The target is a MarR family DNA-binding transcriptional regulator from Lachnospiraceae.

Target sequence: MDQKHNVNDITSVGNFISLFYRNGVTNLSHEFAKYDIGYGQIQFLVKLYLQDGLKHDDLTKVVHVDKATTTRAIGKLSDNGYVDVKQDSEDKRIYRVYLTEKAMEIREEVLAIVTSWEDQLLGALTEEESKTLFDLCNKVAIFNQWIEPSSKDNGLT

Starting minibinder sequence: SKKLAAARLVKRYYDYQGQPEPGLKFYVEFARKAKAQGDEETFRALQRAIREYAAKHGLSIEDYPDVQ

Here is the predicted structure of the unmutated complex.
């Protein structure tokens, strides 16, 4: 009898992170299937809803993936009519990614789905606990140099 | 409503960035869309959110009388 296969305990922060990621993939993939938007494309779409016309290279940086992953995700969004990739008007070596009318028509639906998932995660927490969680995650990521400190950081976040 | 939920995400993003002015403009945009669609319940909820957000961040809403 192999007892090790049936032990399901959470003993580390890393195990919780994996659990949260896996549940996020399941929920968001289900919600976005009707739009032909895959999980890996959601982050790019959300960033563009917040700031349209981002450089391809800046999207790679802010989503924290490699260039090949960015190219594939933006390519699929483009193929499905959600974005257009255009040369920058001032520097032709730069490509920018713009939302189409199709993407703008579903903006509220997309953002609401993402918000609902975040609300599910934070639903067990007070507002203060939620902010503390955000600050702690940010601190860990900055310490490891996975992200840069905010330009408006006053040392509290 | 989807517009109210979307506005919360945008508000959280700009709050974490320390840039409340863009956040207010998104709330106003969503409120205008709700009004244009005749969604009175969502519109009134967004009016309340606009006043609370502006007050929290010391922003004037006098430039947006249509959503006040």
């Amino acid at each position: 009898m192999d007892q090790k296969h049936n032990v399901n305990d959470i003993t580390s922060v890393g195990n919780f992170i994996s659990l949260f990621y896996r549940n996020g993939v399941t929920n968001l993939s289900h919600e976005f299937a009707k739009y032909d938007i895959g999980y890996g494309q959601i982050q790019f779409l959300v960033k563009l809803y917040l700031q349209d016309g981002l450089k391809h290279d800046d999207l790679t940086k802010v989503v924290h993936v490699d260039k090949a992953t960015t190219t594939r995700a933006i390519g699929k969004l483009s193929d499905n009519g959600y974005v257009d990739v255009k040369q920058d008007s001032e520097d032709k070596r730069i490509y920018r990614v713009y939302l189409t009318e199709k993407a703008m028509e579903i903006r509220e639906e997309v953002l609401a789905i993402v918000t609902s998932w975040e609300d599910q995660l934070l639903g067990a927490l007070t507002e203060e606990e939620s902010k503390t969680l955000f600050d702690l995650c940010n601190k860990v990521a900055i310490f490891n140099q996975w992200i840069e400190p905010s330009s408006k950081d006053n040392g509290l976040t | 409503s989807k517009k109210l939920a979307a506005a919360r995400l945008v508000k959280r993003y700009y709050d974490y960035q320390g840039q409340p002015e863009p956040g207010l403009k998104f709330y106003v945009e969503f409120a205008r869309k709700a009004k244009a669609q005749g969604d009175e319940e969502t519109f009134r909820a967004l009016q309340r959110a606009i006043r609370e957000y502006a007050a929290k961040h010391g922003l004037s809403i006098e430039d947006y009388p249509d959503v006040q």

None of these binders has been made or assayed; all structures and binding effects are computed predictions.

## Mutant 1: position 14

Changing Y to Q at binder position 14 makes the modelled interaction much weaker. Y14 only grazes the target's L50, yet the mutant cannot be placed reliably. So slight a contact does not explain the loss. The starting design remains the running best.

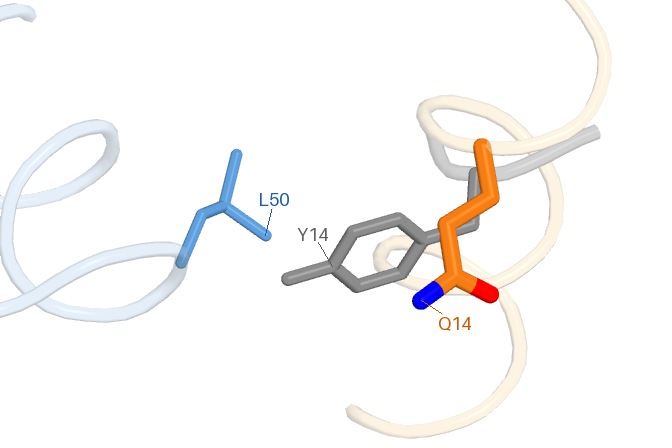
Y to Q at position 14 beside target L50, with the old side chain gray, the new one orange and the target residue blue. Throughout, dashed lines are the polar contacts of just the one model drawn; the description keeps to bonds found in a majority of the models.

## Mutant 2: positions 2, 8 and 16

With K to E at position 2, R to A at 8 and Y to F at 16, the mutant scores below the running best. Its placement is uncertain. Alanine cannot keep R8's salt bridge to target D119, and E2 may be repelled by target E108 and E109, though neither effect is isolated.

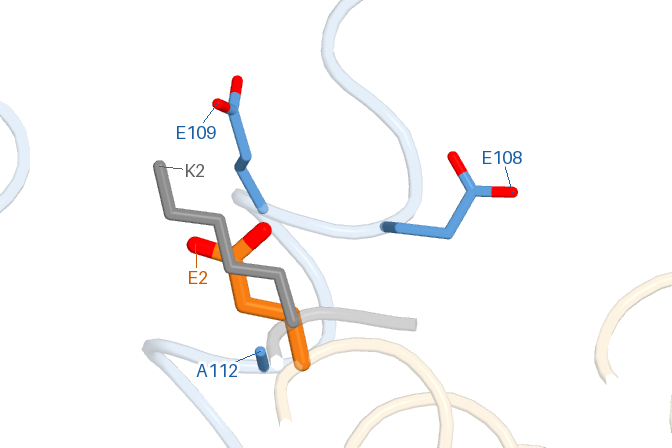
K to E at position 2, with target E108, E109 and A112.

## Mutant 3: position 9

Substituting L to Y at position 9 leaves predicted binding about the same. Tyrosine keeps leucine's contacts with target L111 and V114 and also reaches V46, but binder A5 stops packing against target T115. Gain and loss may cancel, and L9 stays.

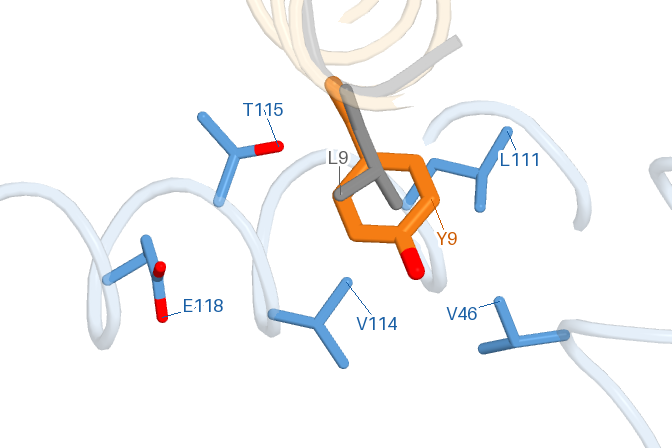
L to Y at position 9, with target V46, L111, V114 and T115.

## Mutant 4: positions 5, 6 and 12

Combining A to V at position 5, A to R at 6 and R to K at 12 makes binding less likely, by the model. No dependable arrangement emerges. The two alanines lie against target L111, A112 and T115, where larger side chains may not fit. Lysine might also fail to reproduce R12's salt bridges with target E118 and D119.

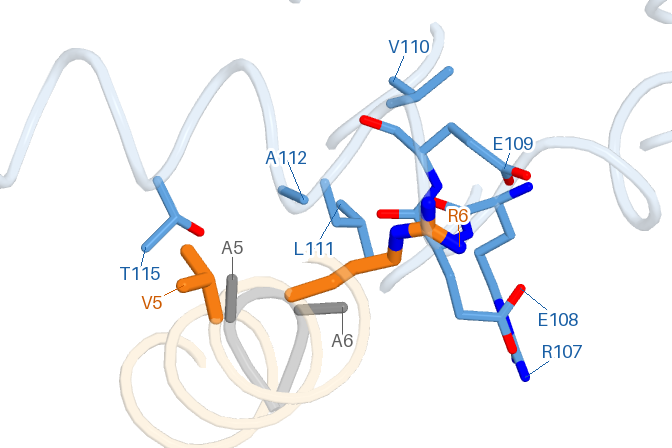
A to R at position 6 and A to V at 5, overlaid on the earlier pose near target L111, A112 and T115.

## Mutant 5: position 16

After Y to R at position 16, the design scores about level with the running best. Arginine rests against target F134 as tyrosine does, so this contact apparently needs no binder ring. Binder A5 loses its packing with target T115, and the substitution is not kept.

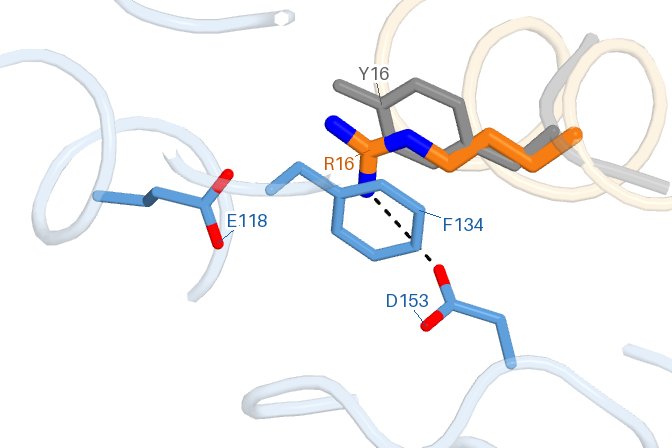
Y to R at position 16, with target E118, F134 and D153.

## Mutant 6: positions 2, 5 and 16

With K to P at position 2, A to G at 5 and Y to R at 16, the modelled interface improves, giving a new running best. P2 still touches target E108 and E109 but not A112, while G5 keeps only the backbone hydrogen bond to target T115. R16 retains target F134 and adds a salt bridge to E118. Elsewhere, binder Y13 gains contact with target L156, and binder V10 leaves target L50.

The new charge pair may help, but R16 alone makes no clear difference, so the gain belongs to the combination.

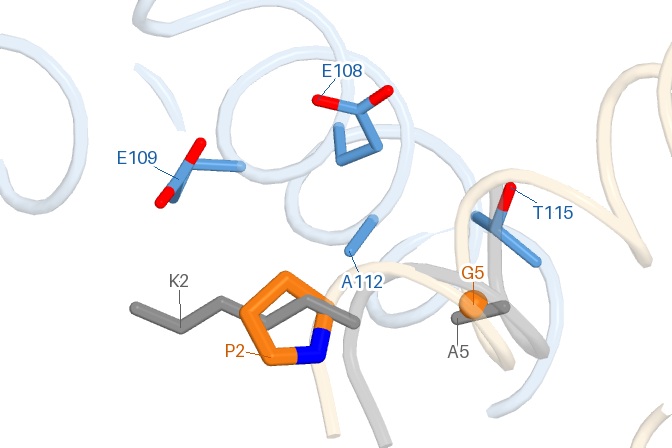
K to P at position 2 and A to G at 5, with target E108, E109, A112 and T115.

## Mutant 7: positions 6, 29 and 33

Together, A to G at position 6, E to G at 29 and K to G at 33 score far below the running best. The model finds no convincing placement. Gone are the side chains that pack against target E108 and L111 (A6) and form salt bridges with target R107 (E29) and E108 (K33). Glycine's flexibility may also loosen both helices.

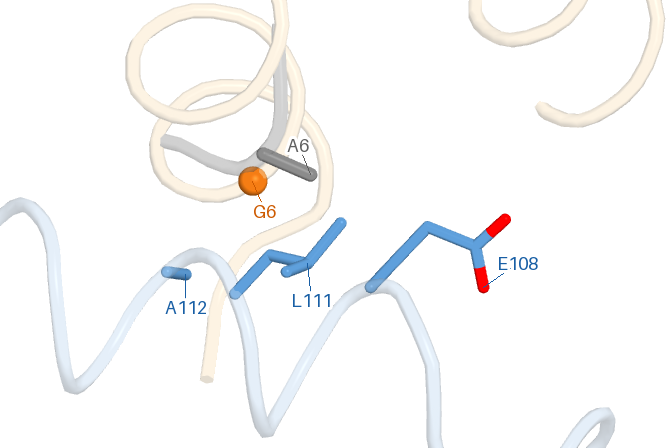
A to G at position 6, overlaid on the earlier pose near target E108, L111 and A112.

## Mutant 8: position 30

Changing F to M at position 30, in the second helix, strengthens the modelled interaction and is carried forward. Both side chains lie against target E108. Binder F26 now meets target R107, while binder Y14 loses a hydrogen bond to the backbone of target L50. Flexible methionine may let neighbouring side chains settle differently.

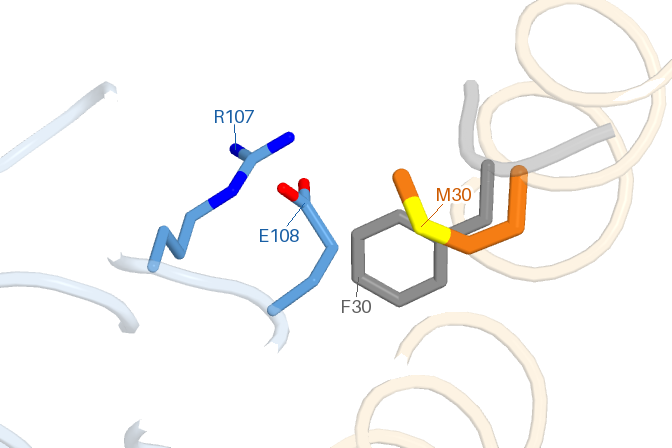
F to M at position 30, with target R107 and E108.

## Mutant 9: position 56

With K to F at position 56, in the third helix, the modelled interface deteriorates. Lysine forms a salt bridge with target E127, whereas phenylalanine finds no lasting partner. Losing that charge pair is the likely cost.

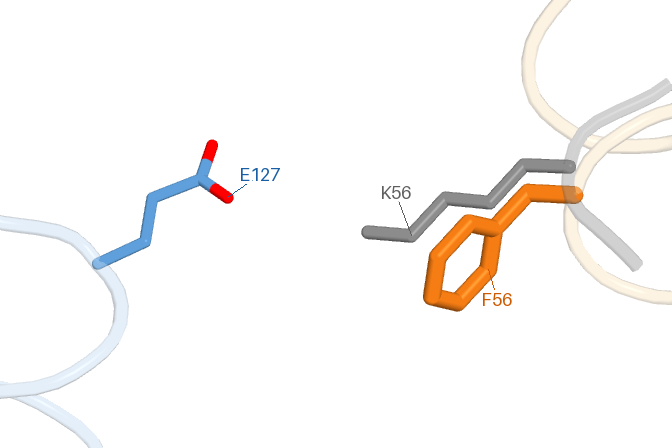
K to F at position 56, with target E127.

## Mutant 10: positions 5, 6 and 26

A mutant carrying G to I at position 5, A to R at 6 and F to Y at 26 is much less likely to bind, by the model. Its binding geometry is unresolved. Added bulk may push the first helix away from target E108, L111 and T115, although the new hydroxyl near target R107 could also contribute.

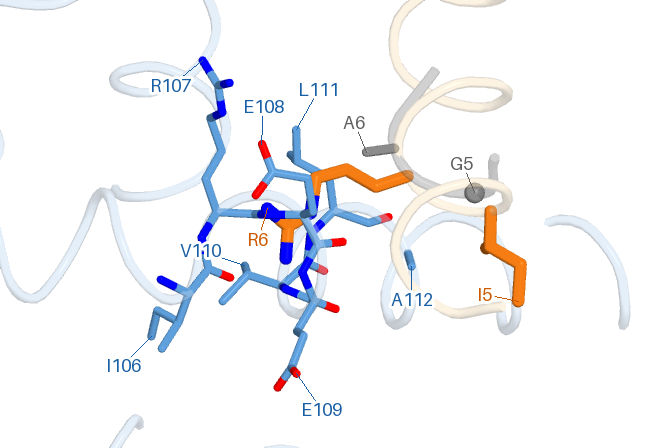
A to R at position 6 and G to I at 5, overlaid on the earlier pose near target E108, L111 and A112.

## Mutant 11: positions 16, 30 and 33

After R to E at position 16, M to R at 30 and K to I at 33, the modelled interaction gets much weaker. There is no trustworthy placement, but charge offers an explanation. The salt bridges to target E118 and E108 cannot survive, and E16 would face the like-charged E118.

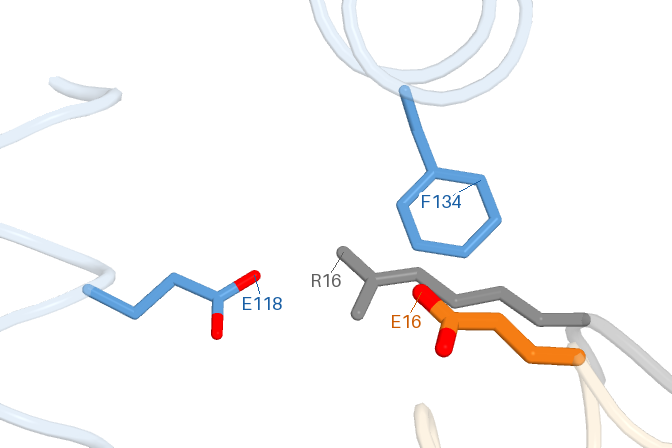
R to E at position 16, overlaid on the earlier pose near target E118 and F134.

## Mutant 12: positions 5, 14 and 30

Combining G to L at position 5, Y to A at 14 and M to V at 30 gives a design that scores far below the running best. L5 adds packing with target A112 and T115, V30 still meets target E108, and A14 loses a faint contact with target L50. These contacts do not explain the drop, and extra packing evidently guarantees nothing.

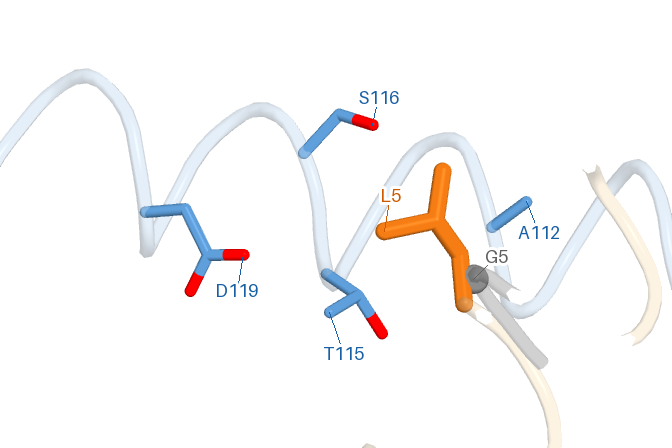
G to L at position 5, with target A112, T115, S116 and D119.

## Mutant 13: positions 2, 10 and 29

With P to A at position 2, V to I at 10 and E to L at 29, the modelled interface deteriorates sharply. Where the mutant sits is unclear. Leucine cannot replace E29's salt bridge with target R107, and isoleucine may crowd target L50, which V10 touches in the running best. Their separate effects are unknown.

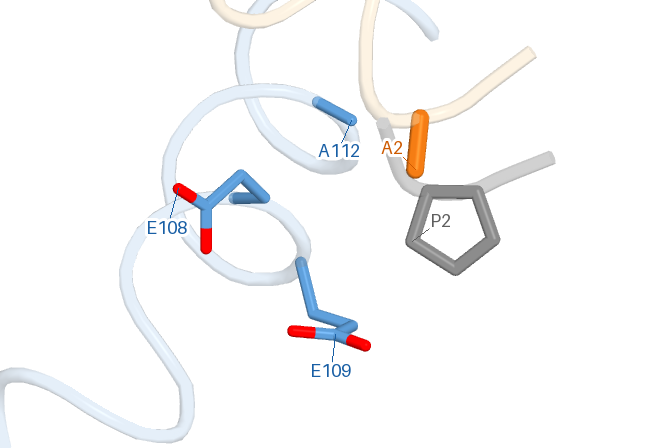
P to A at position 2, with target E108, E109 and A112.

## Mutant 14: position 6

Substituting A to I at position 6 makes binding far less likely, by the model. Isoleucine keeps target E108 and L111 and adds A112, but the binder shifts. Despite new contacts elsewhere, P2 leaves target E108 and E109, and G5 loses its hydrogen bond to target T115. This suggests too little room for a branched side chain.

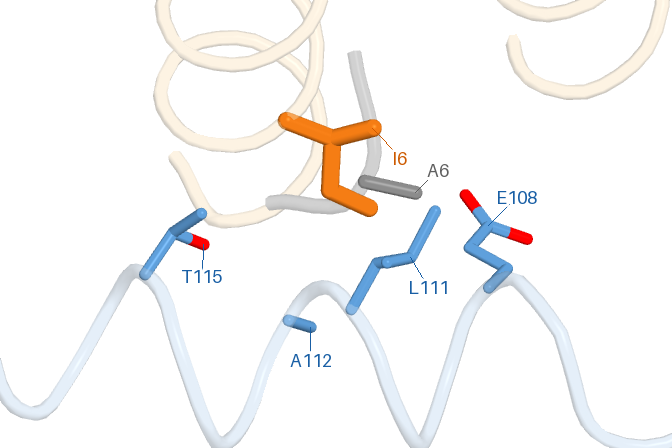
A to I at position 6, with target E108, L111, A112 and T115.

## Mutant 15: positions 5, 10 and 16

Together, G to I at position 5, V to E at 10 and R to L at 16 greatly weaken the modelled interaction. The model cannot settle on a placement. Plausible costs include bulk beside target T115, a charge against the hydrophobic target L50, and the missing salt bridge to target E118.

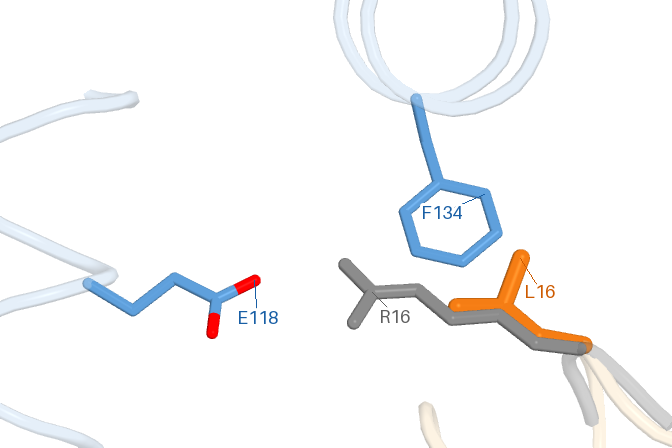
R to L at position 16, overlaid on the earlier pose near target E118 and F134.

## Mutant 16: positions 9, 27 and 30

A mutant carrying L to Y at position 9, Y to L at 27 and M to F at 30 scores far above the running best and replaces it. Y9 keeps target L111 and V114 and extends to V46, L50 and T115, a mostly hydrophobic patch suited to a broad ring. F30 meets target R107 as well as E108. Neither residue at position 27 makes a persistent target contact.

Binder K3 and Y14 gain packing with target E108 and L50, respectively. Target T115 gains a hydrogen bond from binder R12 and loses the one from G5, while binder F26 leaves target R107.

Earlier, Y9 alone is neutral and methionine outscores phenylalanine at 30, so context may matter. L27 could alter packing within the binder, but no mutant isolates it.

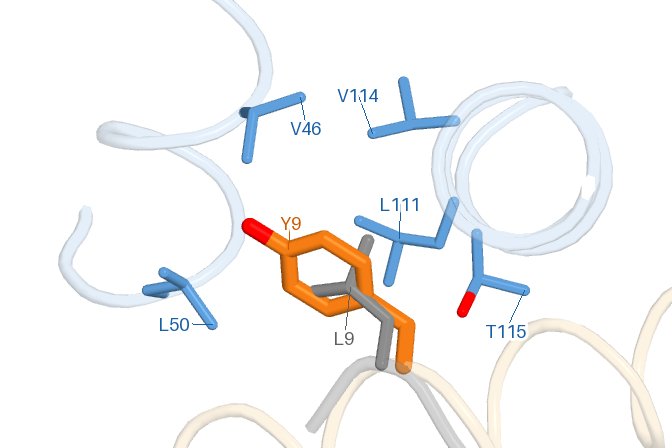
L to Y at position 9, with target V46, L50, L111, V114 and T115.

## Mutant 17: position 26

Changing F to S at position 26 weakens the modelled interaction. In the running best, F26 rests against target L50. Small, polar serine makes no consistent contact, probably leaving that leucine less covered.

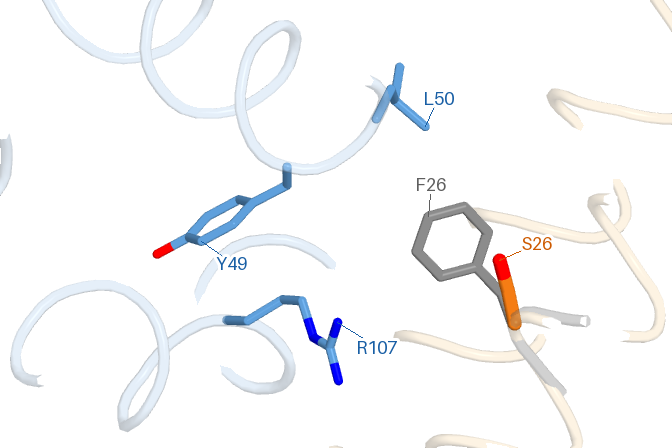
F to S at position 26, with target Y49, L50 and R107.

## What the predictions favor

The best design overall is mutant 16, which scores far above the start and has a confidently predicted interface. It carries K to P at position 2, A to G at 5, L to Y at 9, Y to R at 16 and Y to L at 27.

Final sequence: SPKLGAARYVKRYYDRQGQPEPGLKFLVEFARKAKAQGDEETFRALQRAIREYAAKHGLSIEDYPDVQ

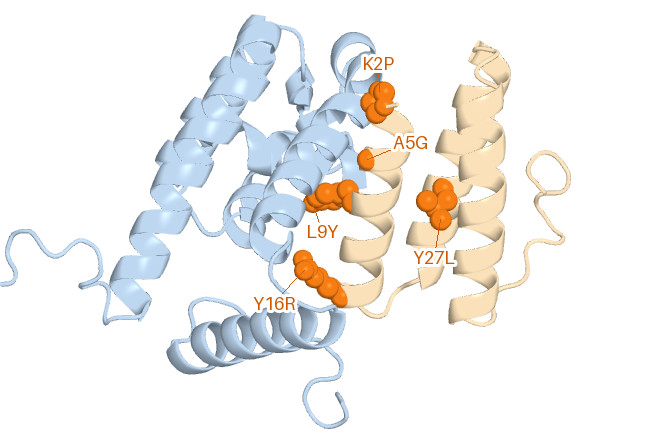
The final complex, with the target pale blue, the binder pale orange and side chains that differ from the start as orange spheres.

The predictions favor aromatic cover for the target's hydrophobic patch. Binder Y9 spans target V46, L50, L111 and V114, while binder Y13, Y14 and F26 gather around the same L50. Nearby, phenylalanine or methionine at binder position 30 lies against target E108.

They also favor complementary charges around that patch: binder R8 and R12 with target D119, binder R16 with target E118, binder K33 with target E108, and binder E29 with target R107. Lysine is also preferred to phenylalanine at binder position 56.

Where the first helix lies close to the target, the model prefers small residues, with alanine at position 6 and, less certainly, glycine or alanine at 5. Single substitutions argue against bulk at 6 and against trading the rings at 14 or 26 for polar side chains. Combined substitutions suggest also avoiding broken salt bridges, acidic residues facing the target's glutamates, and several new glycines in the helices at once.